The target is a helix-turn-helix transcriptional regulator from Alphaproteobacteria.

Target sequence: MSQSSPPDIGLKIKQLRSARNLTLDQLANQSGVSKSMLSQIERNKTNPTVATLWSMTQALGVDISELLGSKPSSQDKKKHISVTKSHQTPEIQSADGKCTLKILGPLDLVSKVEWYDVFIEQGGILESDPHVKGTKEHLTVLDGDISVTSDEQEMILSTGDTARYDADVDHSIRNISKKTAHVILLVHSPK

Starting minibinder sequence: SRAALERELEAVRAEHARQLAEAYDRHGGTPEGLARWLQTADGKRMQALSMVMQLLIMLRIRRQ

The predicted pose of the binder on its target:
Amino acid sequence: MSQSSPPDIGLKIKQLRSARNLTLDQLANQSGVSKSMLSQIERNKTNPTVATLWSMTQALGVDISELLGSKPSSQDKKKHISVTKSHQTPEIQSADGKCTLKILGPLDLVSKVEWYDVFIEQGGILESDPHVKGTKEHLTVLDGDISVTSDEQEMILSTGDTARYDADVDHSIRNISKKTAHVILLVHSPK
Amino acid sequence: SRAALERELEAVRAEHARQLAEAYDRHGGTPEGLARWLQTADGKRMQALSMVMQLLIMLRIRRQ
């Protein structure tokens, strides 16, 4: 059975830009996003960062819901399944390029639950300041070997392992393998 | 209620400011230390979460 596809962010950005008679250069200038990056985003060749999405909404004068195509209509009925396509998953990447977090969790729940698909390059470490009091993290290793530290306690994890630890103290996730490590990280905030 | 949402937005902004001040102190108490932390995945995560929460609240305000 065929179902309608989720919105194509790249196509929507191009449509909004074209409707405003903006070239890629003009949108780049107004948004502060490079022309190359805008072209890649419009062609679905890269996942936009949250900062990039913010900049584009400001430059295009639209709500984020219009870019993501999630705005309900007066005739919409209850959906039981919502899908985010892989090219629509926003990312966070450290400046040194060694840590990439793809945001899997629903954006309207970020104050309670964060959910990440995480890639840590060889020699990389995700070092974190304490989160809000009572915050816990759940970490599952999909590939590689990981050293997890919470305060002064350290545990070594292998592929398939899951650790649960306090995240309202200093904590870190270190890739101790010779390849890119791949983990799923869930951050559970109280209340 | 629009007023309740506006209070919620201000609370998110205030918490963001608090988090930046705390990070400033933890990372050397200098503009340079803070700037370096903001380029880490942790710093970018904090900024992204604040940005997302503000965007979602502002959208709800406009729907009022």
């Amino acid at each position: 059975m065929s179902q309608s596809s989720p919105p194509d962010i790249g196509l929507k950005i191009k449509q909004l830009r074209s409707a405003r008679n903006l070239t890629l250069d003009q949108l780049a200038n107004q948004s502060g996003v490079s022309k190359s990056m805008l072209s890649q985003i419009e062609r679905n060749k890269t996942n936009p960062t949250v900062a990039t999405l913010w900049s584009m909404t400001q430059a295009l004068g639209v709500d984020i819901s219009e870019l993501l195509g999630s705005k309900p209509s007066s005739q919409d009925k209850k959906k039981h399944i919502s899908v985010t396509k892989s090219h629509q998953t926003p990312e966070i990447q450290s400046a040194d390029g060694k840590c990439t977090l793809k945001i899997l969790g629903p954006l309207d729940l970020v104050s309670k639950v964060e959910w990440y698909d995480v890639f840590i390059e060889q020699g990389g470490i995700l070092e974190s300041d304490p989160h809000v009091k009572g915050t816990k993290e759940h970490l599952t290793v999909l590939d590689g070997d990981i050293s997890v530290t919470s305060d002064e306690q350290e545990m070594i994890l292998s592929t398939g392992d899951t650790a649960r630890y306090d995240a309202d103290v200093d904590h870190s996730i270190r890739n101790i393998s010779k390849k890119t490590a791949h983990v799923i990280l869930l951050v559970h905030s109280p209340k | 209620s629009r007023a309740a949402l506006e209070r919620e937005l201000e609370a998110v902004r205030a918490e963001h400011a608090r988090q930046l001040a705390e990070a400033y102190d933890r990372h050397g108490g200098t503009p340079e230390g803070l700037a370096r932390w903001l380029q880490t995945a942790d710093g970018k995560r904090m900024q992204a979460l604040s940005m997302v929460m503000q965007l979602l609240i502002m959208l709800r305000i406009r729907r009022q």

All structures and binding effects described here come from computational prediction, not from measurement.

## Candidate 1: A41Y/L49M

The A41Y/L49M variant is predicted to bind less avidly than the starting design. Both positions lie in binder helix 3, where Ala41 only grazes target residues including Ile92, Leu101 and Leu126, and Leu49 rests against target Val110 and Glu114. The variant cannot be placed reliably on the target. Tyrosine may be too bulky for the space around Ala41, but its effect cannot be separated from the methionine's. Neither is kept.

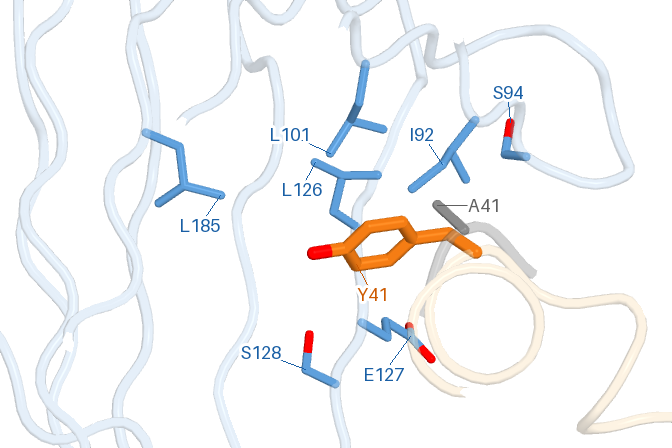
A41Y near target Ile92, Leu101 and Leu126, with the old side chain in gray, the new one in orange and target residues in blue. Only one of the repeated predictions is pictured each time, with dashes for its possible hydrogen bonds; the discussion ignores those that don't recur across predictions.

## Candidate 2: R26M/M51Y

The predicted binding outlook for R26M/M51Y is strongly negative. Arg26, in binder helix 1, forms salt bridges with target Asp129 and Asp170, while Met51 in helix 3 lies against target Val50, Ala51 and Trp54. No dependable binding mode emerges for the variant. Methionine cannot replace the arginine's charge, and a rigid tyrosine may fit poorly where a flexible chain sat, so either could be responsible. The starting design stays.

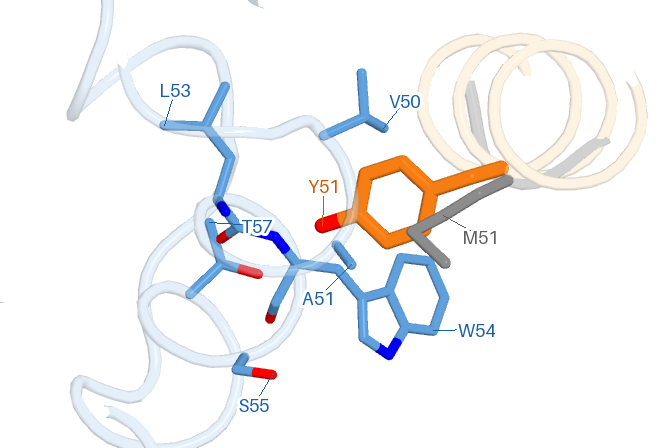
M51Y, overlaid on the earlier design's pose, beside target Val50, Ala51 and Trp54.

## Candidate 3: R45W/M51S

With R45W/M51S, the prediction is much weaker binding. Tryptophan removes the charge that pairs binder Arg45 with target Glu114, and serine offers little of the nonpolar surface that binder Met51 presents to target Trp54. Both losses are plausible causes, although the modelled complex is too uncertain to show new contacts. The pair is dropped.

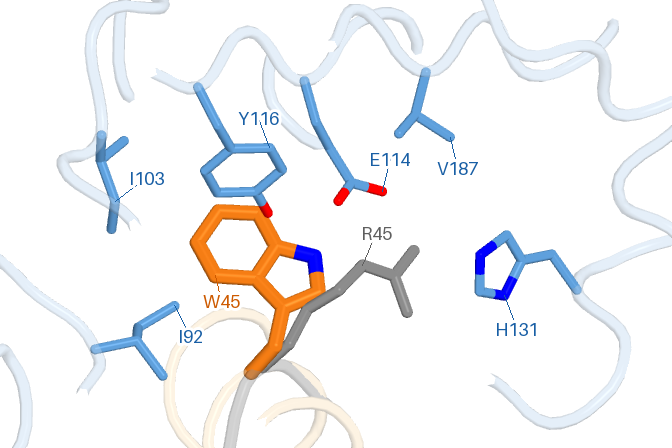
R45W, superimposed on the earlier design's pose, among target Glu114, Tyr116 and His131.

## Candidate 4: K44R/M53H

The K44R/M53H variant is likely to bind about as well as the starting design. Like the lysine it replaces, binder Arg44 hydrogen-bonds to the backbone of target Gln93, and it adds contact with target Ser94 and Ala95. Binder Met53 leans on target Ser111, whereas histidine only brushes it. The changes may offset each other or may both matter little, and neither is carried forward.

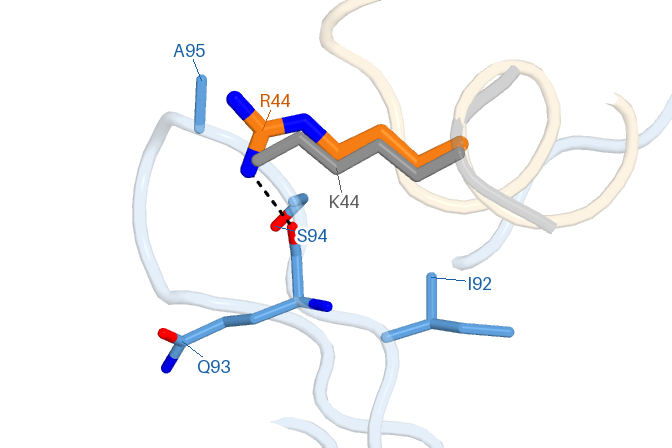
K44R alongside target Gln93, Ser94 and Ala95.

## Candidate 5: L59Q

For L59Q, the computed binding outlook is strongly positive. Leucine and glutamine at this helix 3 position both sit against target Asp63, but a polar amide is probably a better neighbor for a carboxylate than a hydrocarbon is. Elsewhere, binder Gln54 gains contact with target Trp54, binder Met51 leaves target Val50, and binder Lys44 trades its hydrogen bond for packing against target Gln93 and Ser94. These shifts do not fully explain so large a gain. L59Q becomes the best design so far.

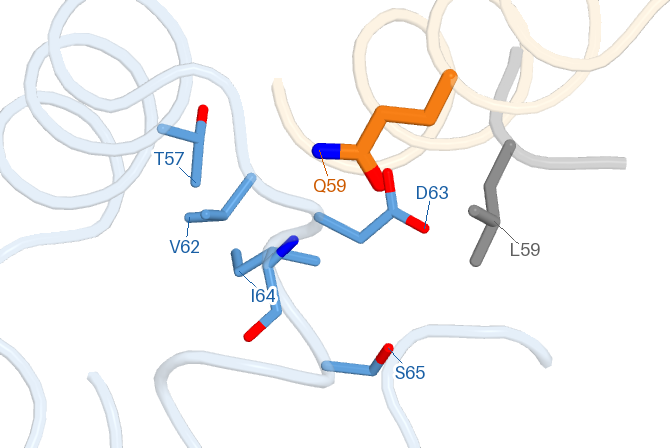
L59Q next to target Asp63, Ile64 and Ser65.

## Candidate 6: R63K

Adding R63K leaves predicted binding about the same. Near the end of helix 3, binder Arg63 forms a salt bridge with target Asp63, and lysine preserves it. Either positive side chain appears to serve here, so the design continues with L59Q alone.

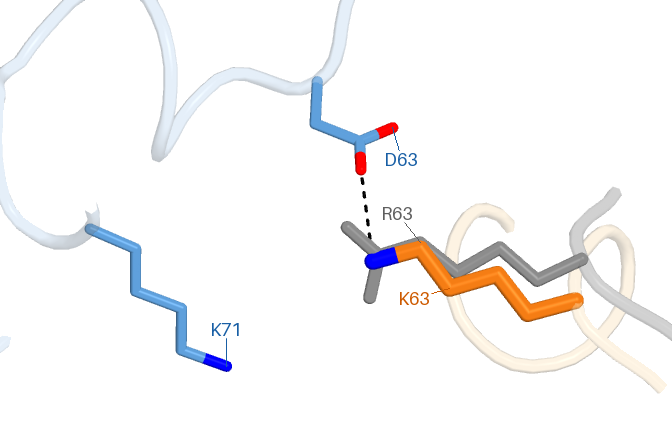
R63K with target Asp63 and Lys71.

## Candidate 7: K44L/Q59Y

The K44L/Q59Y variant is expected to bind far less avidly than the best design so far. Binder Lys44 lies along target Gln93, Ser94 and Ala95, and leucine is shorter and has no polar tip. Tyrosine replaces binder Gln59 with a large ring that may crowd target Asp63. With no trustworthy model of the complex, neither mutation can be singled out, and both are discarded.

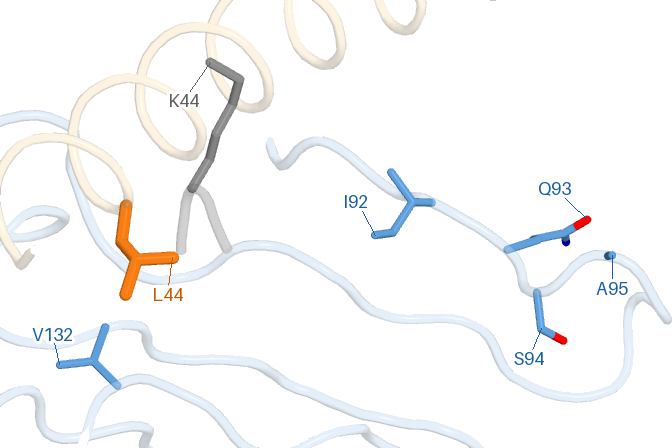
K44L near target Gln93, Ser94 and Ala95.

## Candidate 8: Q39E

The modelled binding outlook for Q39E is neutral. Gln39, in binder helix 2, touches target Ala95 and shares a backbone-to-backbone hydrogen bond with it. Glutamate retains both interactions, probably because a main-chain bond depends little on the side chain's charge. Gln39 stays.

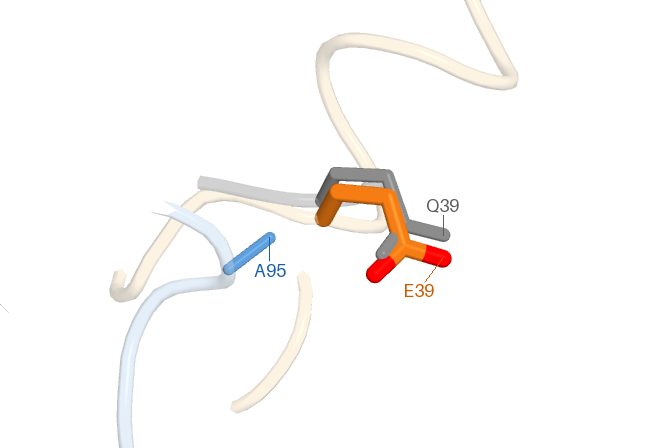
Q39E beside target Ala95.

## Candidate 9: R62F

With R62F, the design is predicted to bind worse. Binder Arg62, in helix 3, forms a salt bridge with target Asp63, while phenylalanine finds no lasting partner. Farther away, binder Lys44 returns from packing against target Gln93 and Ser94 to its backbone hydrogen bond. The likeliest cost is losing a charge pair with nothing to replace it at that position, and the mutation is not kept.

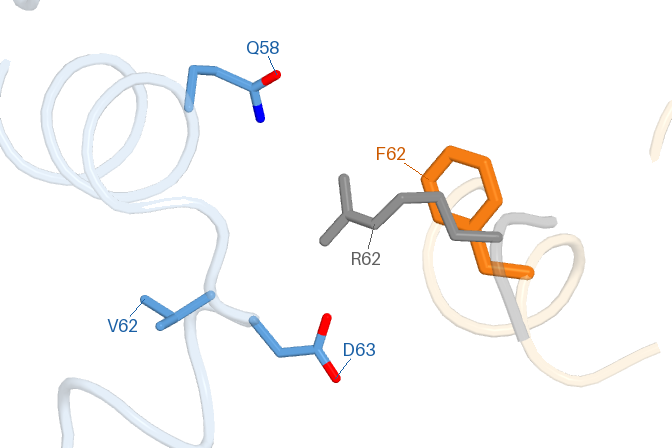
R62F near target Gln58, Val62 and Asp63.

## Candidate 10: R45K/R63K

The R45K/R63K variant is predicted to bind much less avidly than the best design so far. Binder Arg45 and Arg63 pair with target Glu114 and Asp63, respectively. Although both charges survive, the variant has no convincing bound arrangement. R63K alone is about neutral, which points to R45K or to the combination. Position 45 may need arginine's reach and its flat, hydrogen-bonding guanidinium group. Both arginines remain.

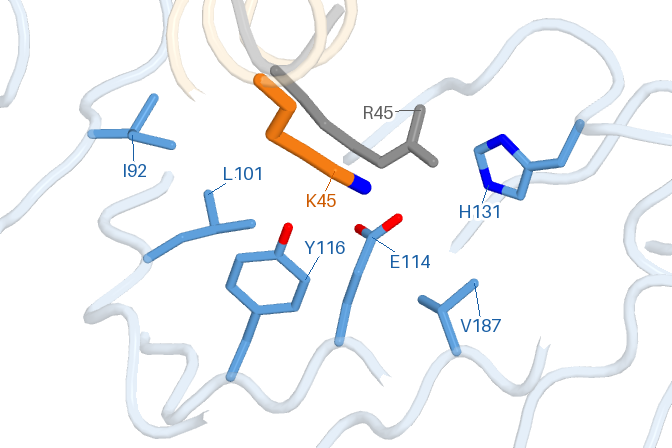
R45K among target Glu114, Tyr116 and His131.

## Candidate 11: D42K/K44Y

The expected binding outlook for D42K/K44Y is sharply negative. Early in helix 3, binder Asp42 contacts target Ser128 and hydrogen-bonds to the backbone of target Asp129, despite their like charges. Lysine might seem a better match, but it could forfeit that bond, and tyrosine may fit poorly where binder Lys44 follows target Gln93 to Ala95. The variant's placement is too uncertain to settle the cause, and the pair is set aside.

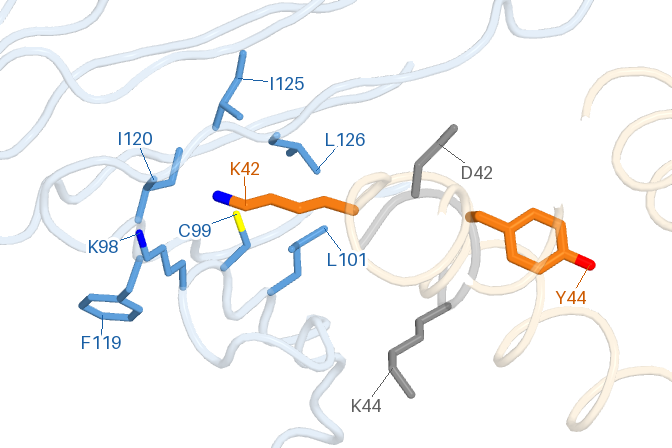
D42K/K44Y, laid over the earlier design's pose, with target Cys99, Leu101, Ile125 and Leu126.

## Candidate 12: A48W/L49K

With A48W/L49K, the prediction is better binding. In the middle of helix 3, binder Ala48 touches target Val50 and Ile92, whereas tryptophan reaches a hydrophobic group formed by target Pro7, Leu68, Ile103 and Leu107. Binder Lys49 keeps the leucine's contact with target Val110, adds target Ser111, and forms a salt bridge with target Glu114 and a hydrogen bond to target Ser189. Contacts also shift around target Ile92 to Ala95.

Nonpolar burial and charge pairing could both contribute, as neither mutation is tested alone. Both join L59Q in the best design so far.

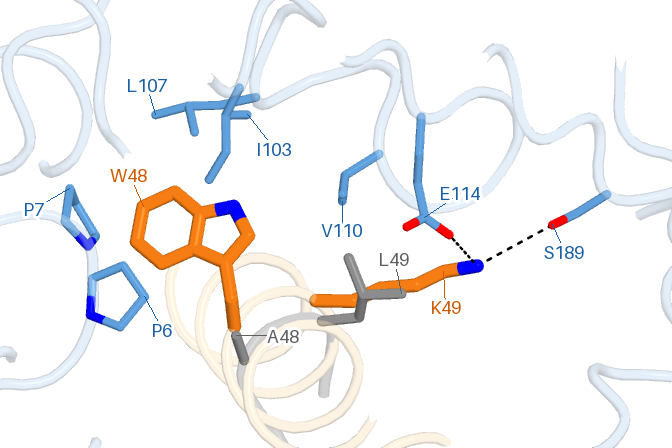
A48W/L49K with target Pro7, Ile103, Leu107, Glu114 and Ser189.

## Candidate 13: Q39R

The Q39R variant is expected to bind about as well as the best design so far. Binder Gln39 has its backbone hydrogen bond to target Ala95, while arginine only skims target Gln93 to Ala95. That bond therefore seems to contribute little in this design. The mutation is not adopted.

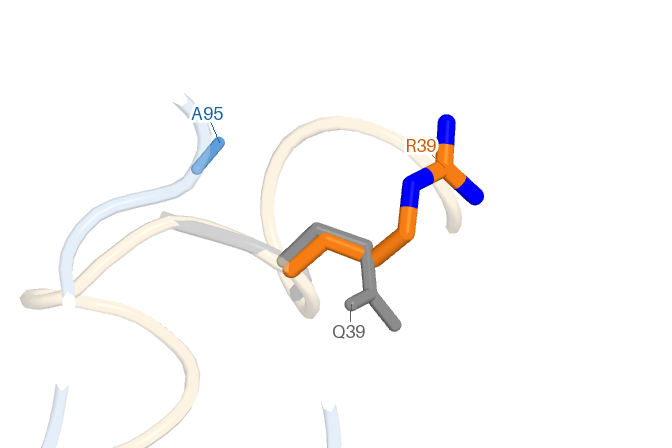
Q39R beside target Ala95.

## Candidate 14: W48F/R62A

For W48F/R62A, the predicted binding outlook is neutral. Binder Phe48 still meets target Ile103 and Leu107 but gives up Pro7 and Leu68, and binder Leu56 loses contact with target Leu107. A smaller ring may be enough.

In the best design so far, binder Arg62 lies against target Trp54 and hydrogen-bonds to target Gln58, and alanine keeps only the Trp54 contact. The arginine no longer pairs with target Asp63, which may explain why replacing it is tolerated here but not in R62F. Neither mutation is retained.

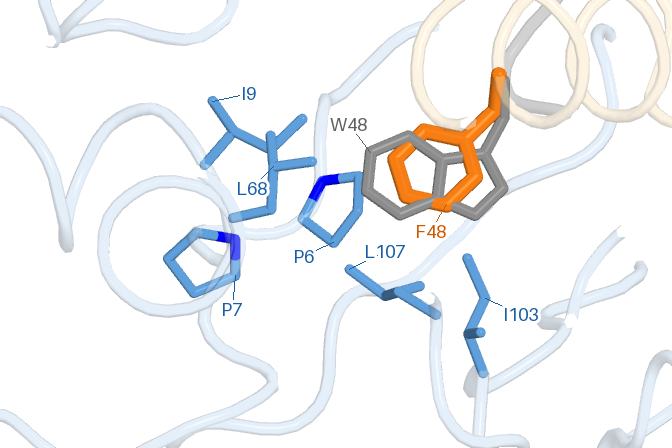
W48F near target Pro7, Leu68, Ile103 and Leu107.

## Candidate 15: R63D

With R63D, computed binding stays about the same. Binder Arg63 loses its salt bridge to target Asp63, and the new aspartate makes no stable contact. Binder Arg62 also lets go of target Gln58. A salt bridge at the end of a helix may be too exposed and mobile to add much. Arg63 is kept.

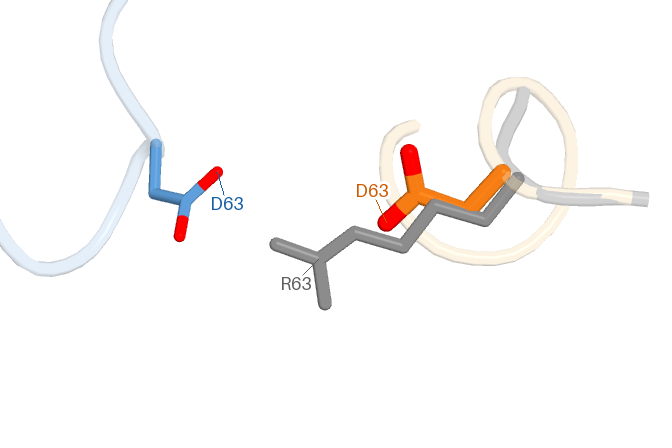
Binder mutation R63D with target Asp63.

## What the predictions favor

The best design overall is candidate 12, which carries A48W/L49K/L59Q and is predicted to bind far better than the starting design.

Final sequence: SRAALERELEAVRAEHARQLAEAYDRHGGTPEGLARWLQTADGKRMQWKSMVMQLLIMQRIRRQ

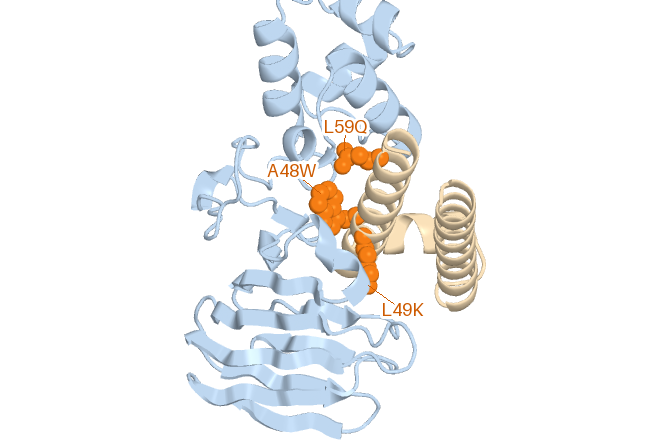
The final complex, with the target in pale blue, the binder in pale orange and the A48W/L49K/L59Q side chains as orange spheres.

Binder helix 3 carries most of this confidently modelled interface. The clearest preference is for glutamine at position 59, which in the final model touches target Trp54 and Asp63 and hydrogen-bonds to the backbone of target Ile64. The predictions also favor an aromatic ring at 48 against target Ile103 and Leu107, together with lysine at 49 and arginine at 45 beside target Glu114. Nonpolar binder Met51, Val52, Leu55, Leu56 and Met58 cover the target surface around Val50, Trp54, Ile64 and Leu107, while binder Arg26, His27 and Asp42 engage the loop bearing target Asp129.

Binder positions 39 and 63 tolerate the substitutions tried, but phenylalanine at 62 is disfavored. Paired mutations that replace binder Arg26, Asp42, Arg45 or Met51, or put tyrosine at 41, 44 or 59, all weaken predicted binding. Those changes are best avoided, although their individual costs remain unresolved.